Designing a minibinder against lumazine synthase

A phenylalanine on a β-strand marks this site on 6,7-dimethyl-8-ribityllumazine synthase from Laribacter hongkongensis, with a loop and an aspartate-bearing helix nearby. The structures here are computed, and each effect on binding comes from a calculation rather than an experiment.

Target sequence: MNPDIVNLESNLNGEGLRIGVVMARFNLPVCEGLRDACLDELLALGVEPTDITFVTVPGALEIPLALQAMAQNEDDSYDALVALGAVIRGETYHFELVSNEAGAALTRVGLDFDIPVANGVLTCDTDEQAEARMAEKGRDCARCAVEMANLQKAFYD

Starting binder, 91 residues: GRVEREGNRLWFFDEFELSLSDMRELAKIILAYVKEELGEKIEKMKMYIEILGKNGMAVMDLTFKSEEFAEEAYDEMLRIGDIAEDEFFNR

Predicted complex (target, then binder):
């Protein structure tokens, strides 16, 4: 770091944060890999285990609605949300439709409800590609959720 | 609650029709007893609250320092679950 430059550093301190996680059940081994890595990282960043709420849904297209329900929950509030899913390419229009619609809807939930949404929906050509990437993606999502929650709090506090 | 074990890993599941707030409180009691009674034997712990329709479920995934510790912990975890439930429902 150049000492003449003052930067706003990322805040990866998860203490006091409440995180909601929605995982798709389609392509379950990949999604479980995403989950395990995400949970490991959230805990390593200091998120309390009892402040992690977890929901499963059938597939990637069902994630945004579940996240919206979590964002609107009057009995409990979240500082950030995480989407975990895997979409493996086929030769049909369906792959592009699912991938594009899921991604757009995740962004919409985050903006509509003013809550960070970390996008952990892997879109890959093969199972092997997804398996190779799932651990890093899960960790990246946890870091993204924590950093964005803290960034948002810095502006609203 | 329910316990499953494989090698040095042990899972605990405790499921009730409770609000998320109440399920979180029960989970906190479970966590406190696990830390107190099993903490020295545990290498790694994960826990979260899973939503299953109308039910909440505390899910705990424990990696013990040895398979022997995990074997010994099976009945202890069931007892901890019973004690935590009694404490919560009698509050």
């Amino acid at each position: 770091m150049n000492p003449d430059i003052v930067n706003l550093e990322s805040n990866l301190n998860g203490e006091g944060l409440r995180i909601g996680v929605v995982m798709a059940r389609f392509n379950l081994p990949v999604c479980e890999g995403l989950r395990d890595a995400c949970l490991d990282e959230l805990l390593a960043l200091g998120v309390e285990p009892t402040d992690i709420t977890f929901v499963t849904v059938p597939g990637a297209l069902e994630i945004p609605l579940a996240l919206q329900a979590m964002a609107q929950n009057e009995d409990d509030s979240y500082d950030a949300l995480v989407a975990l899913g895997a979409v493996i390419r086929g030769e049909t229009y369906h792959f592009e439709l699912v991938s594009n619609e899921a991604g757009a809807a995740l962004t919409r939930v985050g903006l509509d409800f003013d809550i960070p949404v970390a996008n952990g929906v892997l879109t890959c050509d093969t199972d092997e590609q997804a398996e190779a990437r799932m651990a890093e993606k899960g960790r990246d999502c946890a870091r993204c959720a924590v950093e964005m929650a803290n960034l948002q709090k810095a502006f609203y506090d | 609650g329910r316990v499953e074990r494989e090698g040095n890993r042990l899972w605990f599941f405790d499921e009730f029709e409770l609000s998320l707030s109440d399920m979180r409180e029960l989970a906190k009691i479970i966590l406190a007893y696990v830390k107190e009674e099993l903490g020295e034997k545990i290498e790694k712990m994960k826990m979260y609250i899973e939503i299953l329709g109308k039910n909440g479920m505390a899910v705990m995934d424990l990696t013990f320092k040895s398979e022997e510790f995990a074997e010994e912990a099976y009945d202890e975890m069931l007892r901890i679950g019973d004690i935590a439930e009694d404490e919560f429902f009698n509050r």

The binder's third strand pairs with the target's strand at I52 and F54, while its first helix rests against target P49 and T50. Each trial makes substitutions in the baseline, the best design so far, and is compared with it.

Trial 1. With K to N at position 28 and I to T at position 49, the binder is predicted to grip the target far worse. In the baseline, K28 rests on target T50, and the backbone of I49 hydrogen-bonds to target I52 and F54. The variant has no reliable pose. Smaller, polar side chains may support this region poorly, but neither substitution can be singled out.

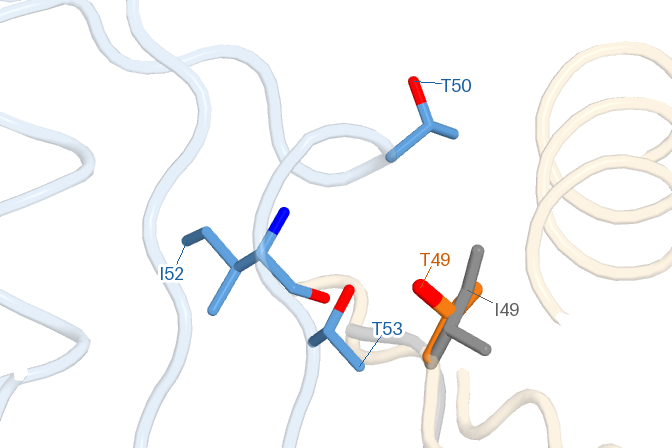
I to T at position 49, overlaid on the baseline pose near target T50, I52 and T53, with the old side chain gray, the new one orange and target residues blue. Throughout, dashed lines are the polar contacts of just the one model drawn; only those that persist from model to model count as bonds in the text.

Trial 2. With K to I at position 44, K to E at 46, I to L at 49 and E to D at 50, the modelled binder plausibly binds far worse. Its placement becomes uncertain. Both lysines form salt bridges with target D40 in the baseline, so removing their charges and bringing in a glutamate probably turns attraction into repulsion.

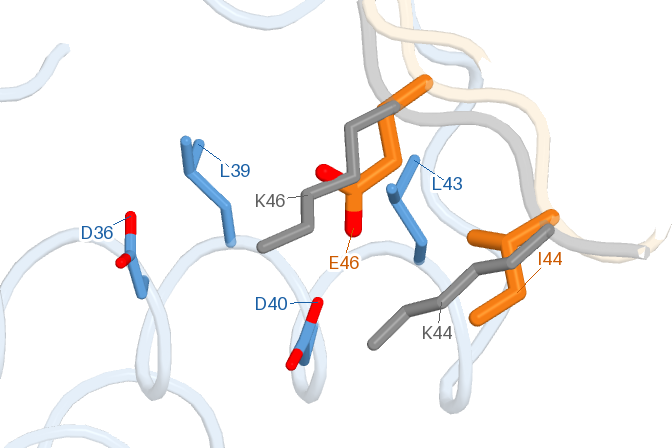
K to E at position 46 and K to I at 44, overlaid on the baseline pose near target D36, D40 and L43.

Trial 3. K to W at position 46 and Y to H at 48 give a predicted loss of affinity. The tryptophan lies across target D36, L39, D40 and L43, but offers D40 a hydrogen bond in place of a salt bridge. The histidine keeps tyrosine's contacts with target I52 and F54 but misses L39. The added bulk apparently cannot repay the lost charge, the smaller ring, or both.

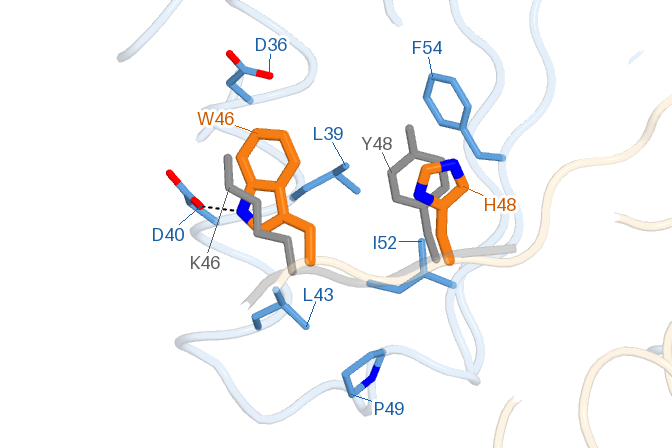
K to W at position 46 and Y to H at 48, with target D40, L39, I52 and F54.

Trial 4. Introducing M to P at position 47, Y to F at 48, I to L at 51 and L to F at 62 is expected to impair binding greatly. F48 keeps target F54 but loses L39 and I52. Backbone hydrogen bonds also disappear, between binder I49 and target I52 and between binder position 51 and target F54. Proline lacks an amide hydrogen and suits strands poorly, so it may distort the pairing.

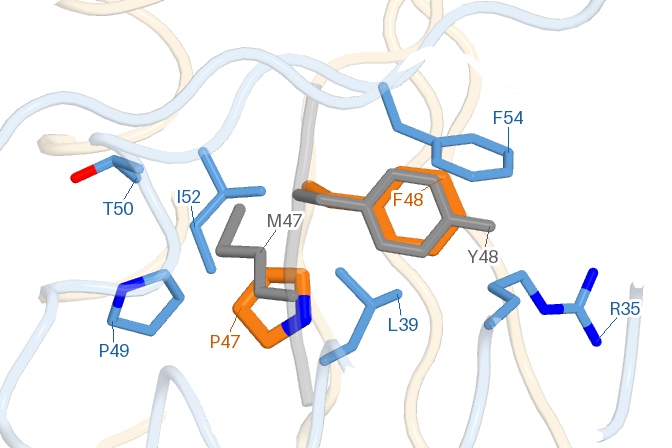
Y to F at position 48 and M to P at 47, with target L39, P49, I52 and F54.

Trial 5. With L to F at position 20, K to E at 46, I to K at 49 and I to F at 51, the computed grip is far weaker. No dependable pose emerges. Glutamate again replaces a partner of target D40, and lysine puts a charge into the hydrophobic stretch that pairs with the target's strand. Either could contribute.

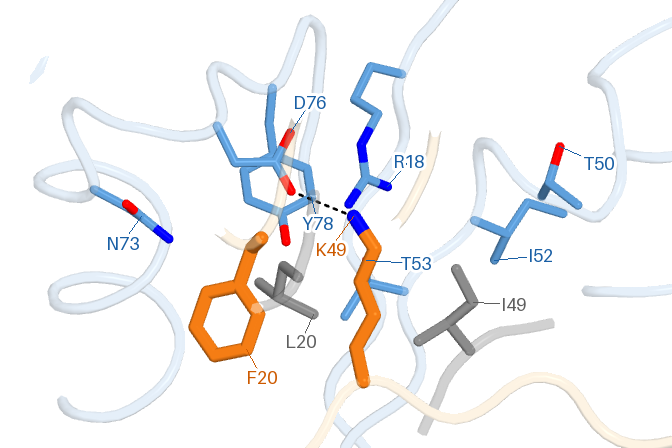
L to F at position 20 and I to K at 49, with target I52, T53 and D76.

Trial 6. With L to Y at position 20, A to I at 27, Y to R at 48 and I to A at 51, the prediction is far poorer binding. The complex cannot be placed with confidence. Arginine is a doubtful replacement for a ring lying on target L39, I52 and F54, and alanine probably cannot cover target T53 and V55 as isoleucine does.

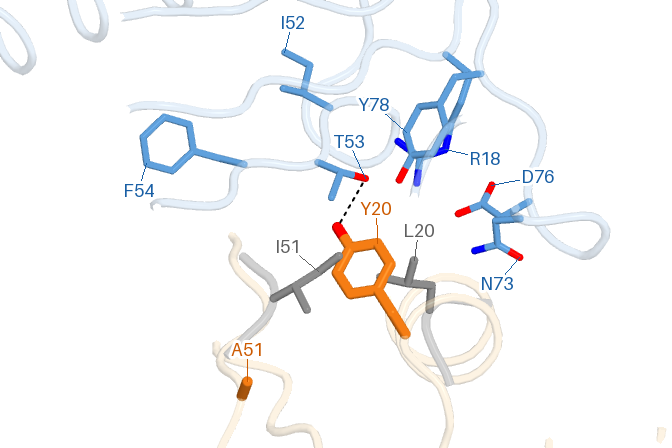
L to Y at position 20 and I to A at 51, with target T53, F54 and D76.

Trial 7. L to F at position 20 and E to R at 50 bring a large predicted drop in affinity. In the baseline, L20 only grazes the target around D76, and E50 lies against target F54. The variant has no trustworthy pose, so contacts cannot show whether the larger ring or the charge reversal is responsible.

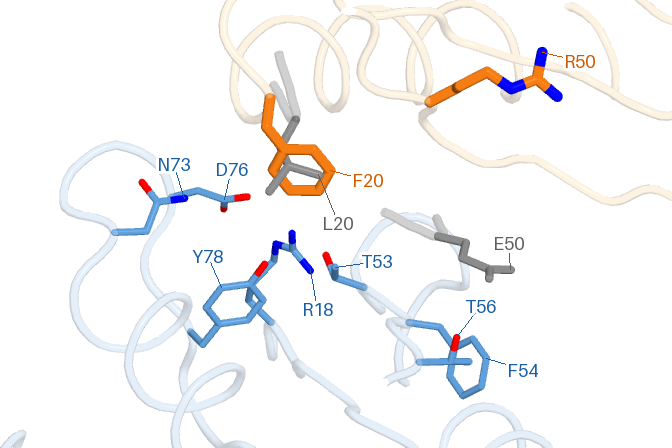
L to F at position 20 and E to R at 50, with target F54, D76 and Y78.

Trial 8. Introducing R to N at position 24, A to H at 27, M to F at 47 and I to T at 49 is predicted to weaken binding sharply. The pose is unresolved. Baseline R24 forms salt bridges with target D51 and D76 and hydrogen-bonds to the backbone of target T50. Short, neutral asparagine is unlikely to replace that network, though the other substitutions may also matter.

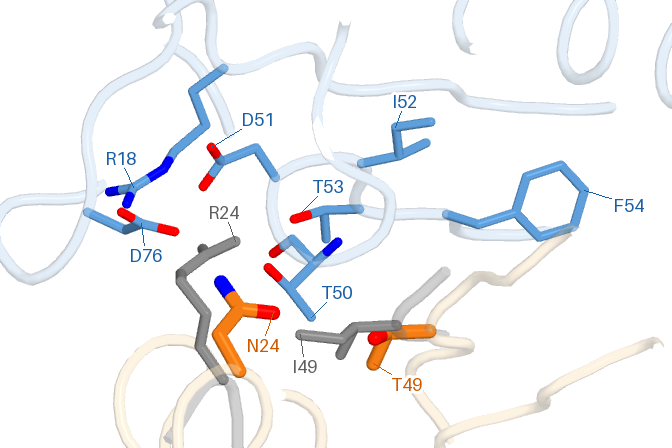
R to N at position 24 and I to T at 49, overlaid on the baseline pose near target T50, D51 and D76.

Trial 9. With K to R at position 46 and F to L at 69, the binder is predicted to grip better. Lysine bridges to target D40 and touches L43, whereas arginine bridges to both D36 and D40 and lies on L39. Its broad, charged tip seems well suited to aspartates a helical turn apart. Position 69 makes no steady target contact, although an indirect contribution remains possible. Both substitutions enter the baseline.

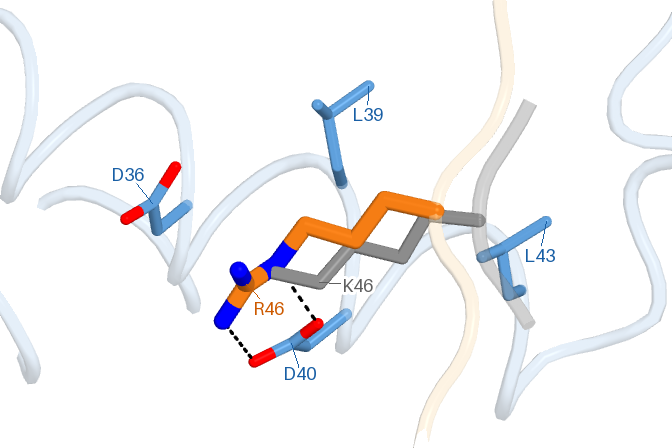
K to R at position 46, with target D36, L39, D40 and L43.

Trial 10. With L to M at position 20, K to S at 44, M to L at 47 and E to Q at 50, the modelled binder plausibly binds worse. M20 adds a contact with target T53, and Q50 still touches target F54. However, S44 gives up the salt bridge to target D40, L47 no longer reaches target T50, and binder L31 leaves target P49. These losses seem to outweigh the gain.

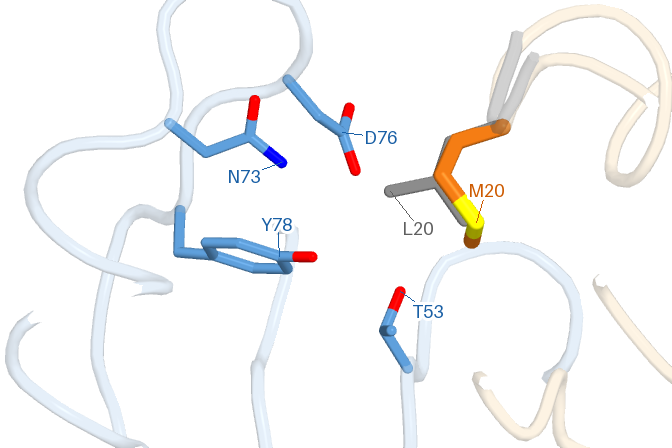
L to M at position 20, with target T53, N73, D76 and Y78.

Trial 11. L to Y at position 31, E to D at 40, Y to K at 48 and I to L at 51 produce a steep loss of predicted affinity. No convincing pose is found. As in trial 6, a flexible, charged side chain replaces the ring covering target L39, I52 and F54, making position 48 a reasonable suspect.

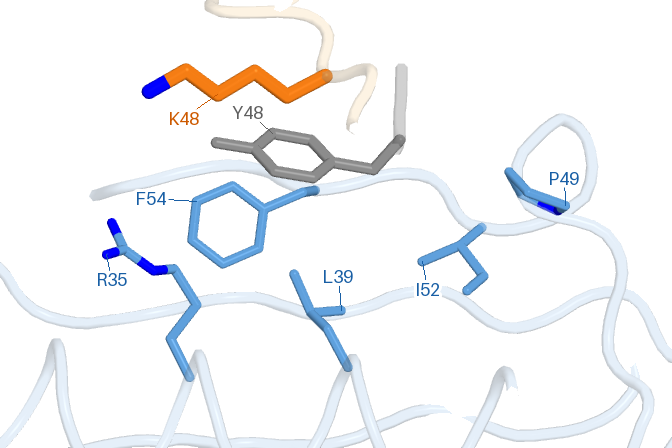
Y to K at position 48, with target L39, I52 and F54.

Trial 12. Introducing L to Y at position 31, R to Y at 46, M to P at 47 and D to E at 86 is computed to impair binding severely. Y31 adds a contact with target T50, but Y46 trades the salt bridges to target D36 and D40 for a hydrogen bond to D40. The unchanged binder Y48 loses target L39 and I52. Position 48 loses the same contacts in trial 4, which suggests that the shared proline disturbs its neighbor.

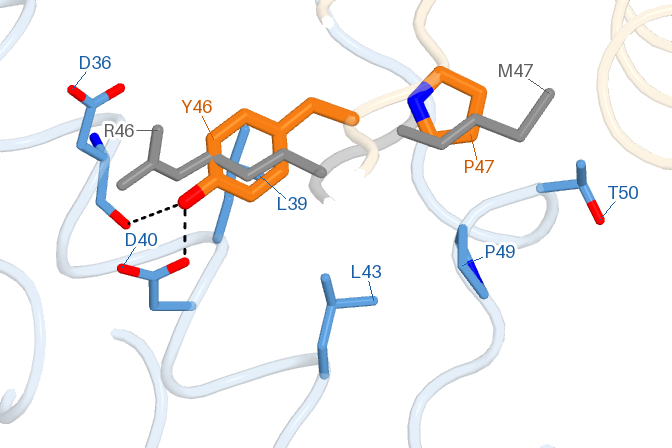
R to Y at position 46 and M to P at 47, with target D36, D40 and P49.

Trial 13. With R to K at position 9, A to K at 27, K to V at 28 and K to E at 44, the expected grip is far worse. The pose is uncertain. Baseline A27 and K28 both sit against target T50, a fit the new shapes may upset, and E44 would place a negative charge beside target D40.

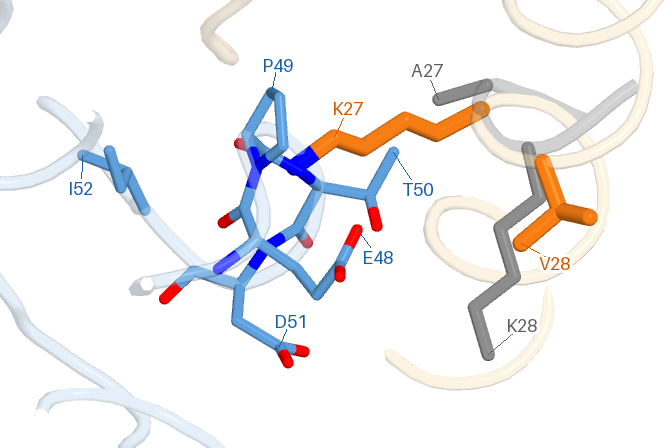
A to K at position 27 and K to V at 28, overlaid on the baseline pose near target P49, T50 and D51.

Trial 14. With L to F at position 20, K to G at 44, I to L at 49 and E to L at 50, the binder is predicted to bind far worse. L49 preserves the backbone pairing, and L50 still meets target F54. But F20 only brushes target D76, and G44 loses the salt bridge to target D40. Glycine may also loosen the strand.

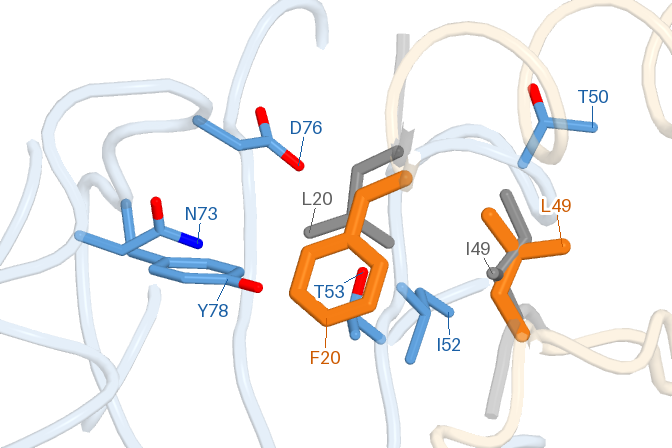
I to L at position 49 and L to F at 20, with target I52, T53 and D76.

Trial 15. F to Q at position 16, I to L at 51, G to R at 56 and M to E at 57 yield a predicted gain in affinity. Like isoleucine, L51 touches target T53 and V55 and hydrogen-bonds through its backbone to target F54. The other substituted positions make no steady target contact, so the contacts leave the gain unexplained. All four substitutions are carried forward.

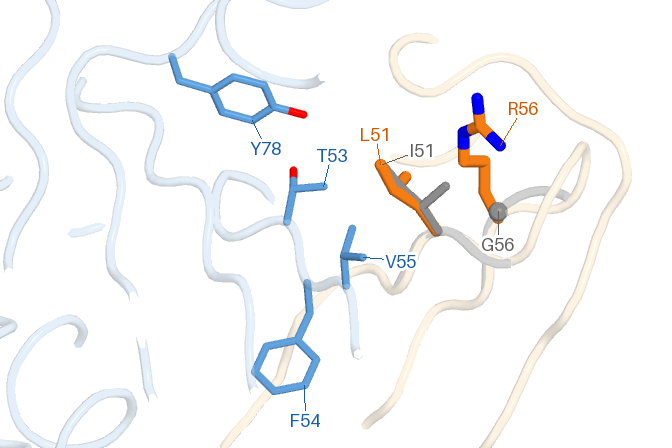
I to L at position 51 and G to R at 56, with target T53, F54 and V55.

Trial 16. Introducing A to Q at position 27 and E to L at 50 is expected to reduce binding greatly. Q27 still meets target T50, and L50 touches target V55 as well as F54. Binder R9 gains a salt bridge to target D36, while binder R24 loses its bridge to target D51. That loss may matter, but the contacts hardly explain so large a drop.

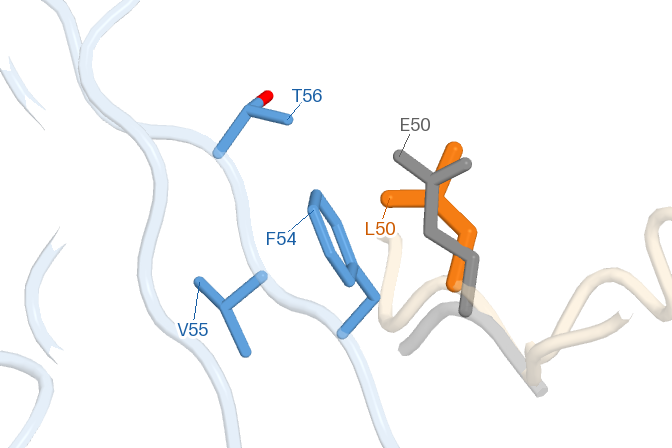
E to L at position 50, with target F54, V55 and T56.

The best design combines the substitutions of trials 9 and 15. It has a confidently modelled interface and is predicted to bind far better than the starting binder.

Final binder: GRVEREGNRLWFFDEQELSLSDMRELAKIILAYVKEELGEKIEKMRMYIELLGKNREAVMDLTFKSEELAEEAYDEMLRIGDIAEDEFFNR

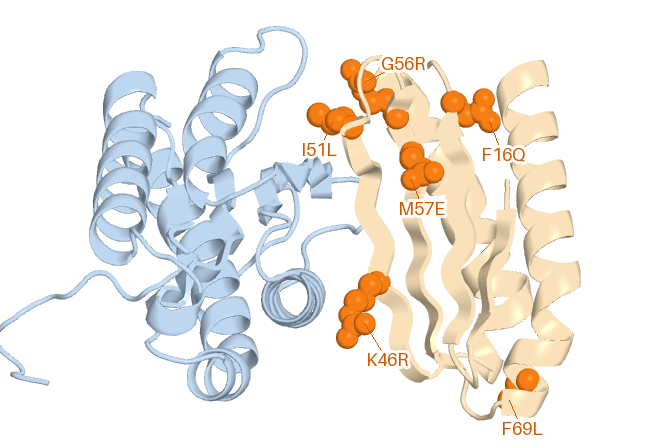
The final complex, with the target pale blue, the binder pale orange and side chains that differ from the start as orange spheres.

The predictions favor a binder that pairs its backbone with target I52 and F54 through positions 49 and 51. Along that strand they favor isoleucine at 49, leucine or isoleucine at 51 against target T53 and V55, and tyrosine at 48 over target L39, I52 and F54. Positive charges flank the pairing: K44 and R46 face the target's acidic helix at D40 and D36, and R24 reaches target D51. Binder A27, K28, L31 and M47 cover the target loop at P49 and T50.

The predictions disfavor neutral or acidic residues at 44 and 46, proline at 47, a charge at 48, and aromatic rings at 20. Every variant that replaces binder E50 also fares worse, for unclear reasons. Because substitutions are always made together, these preferences are inferences from recurring patterns.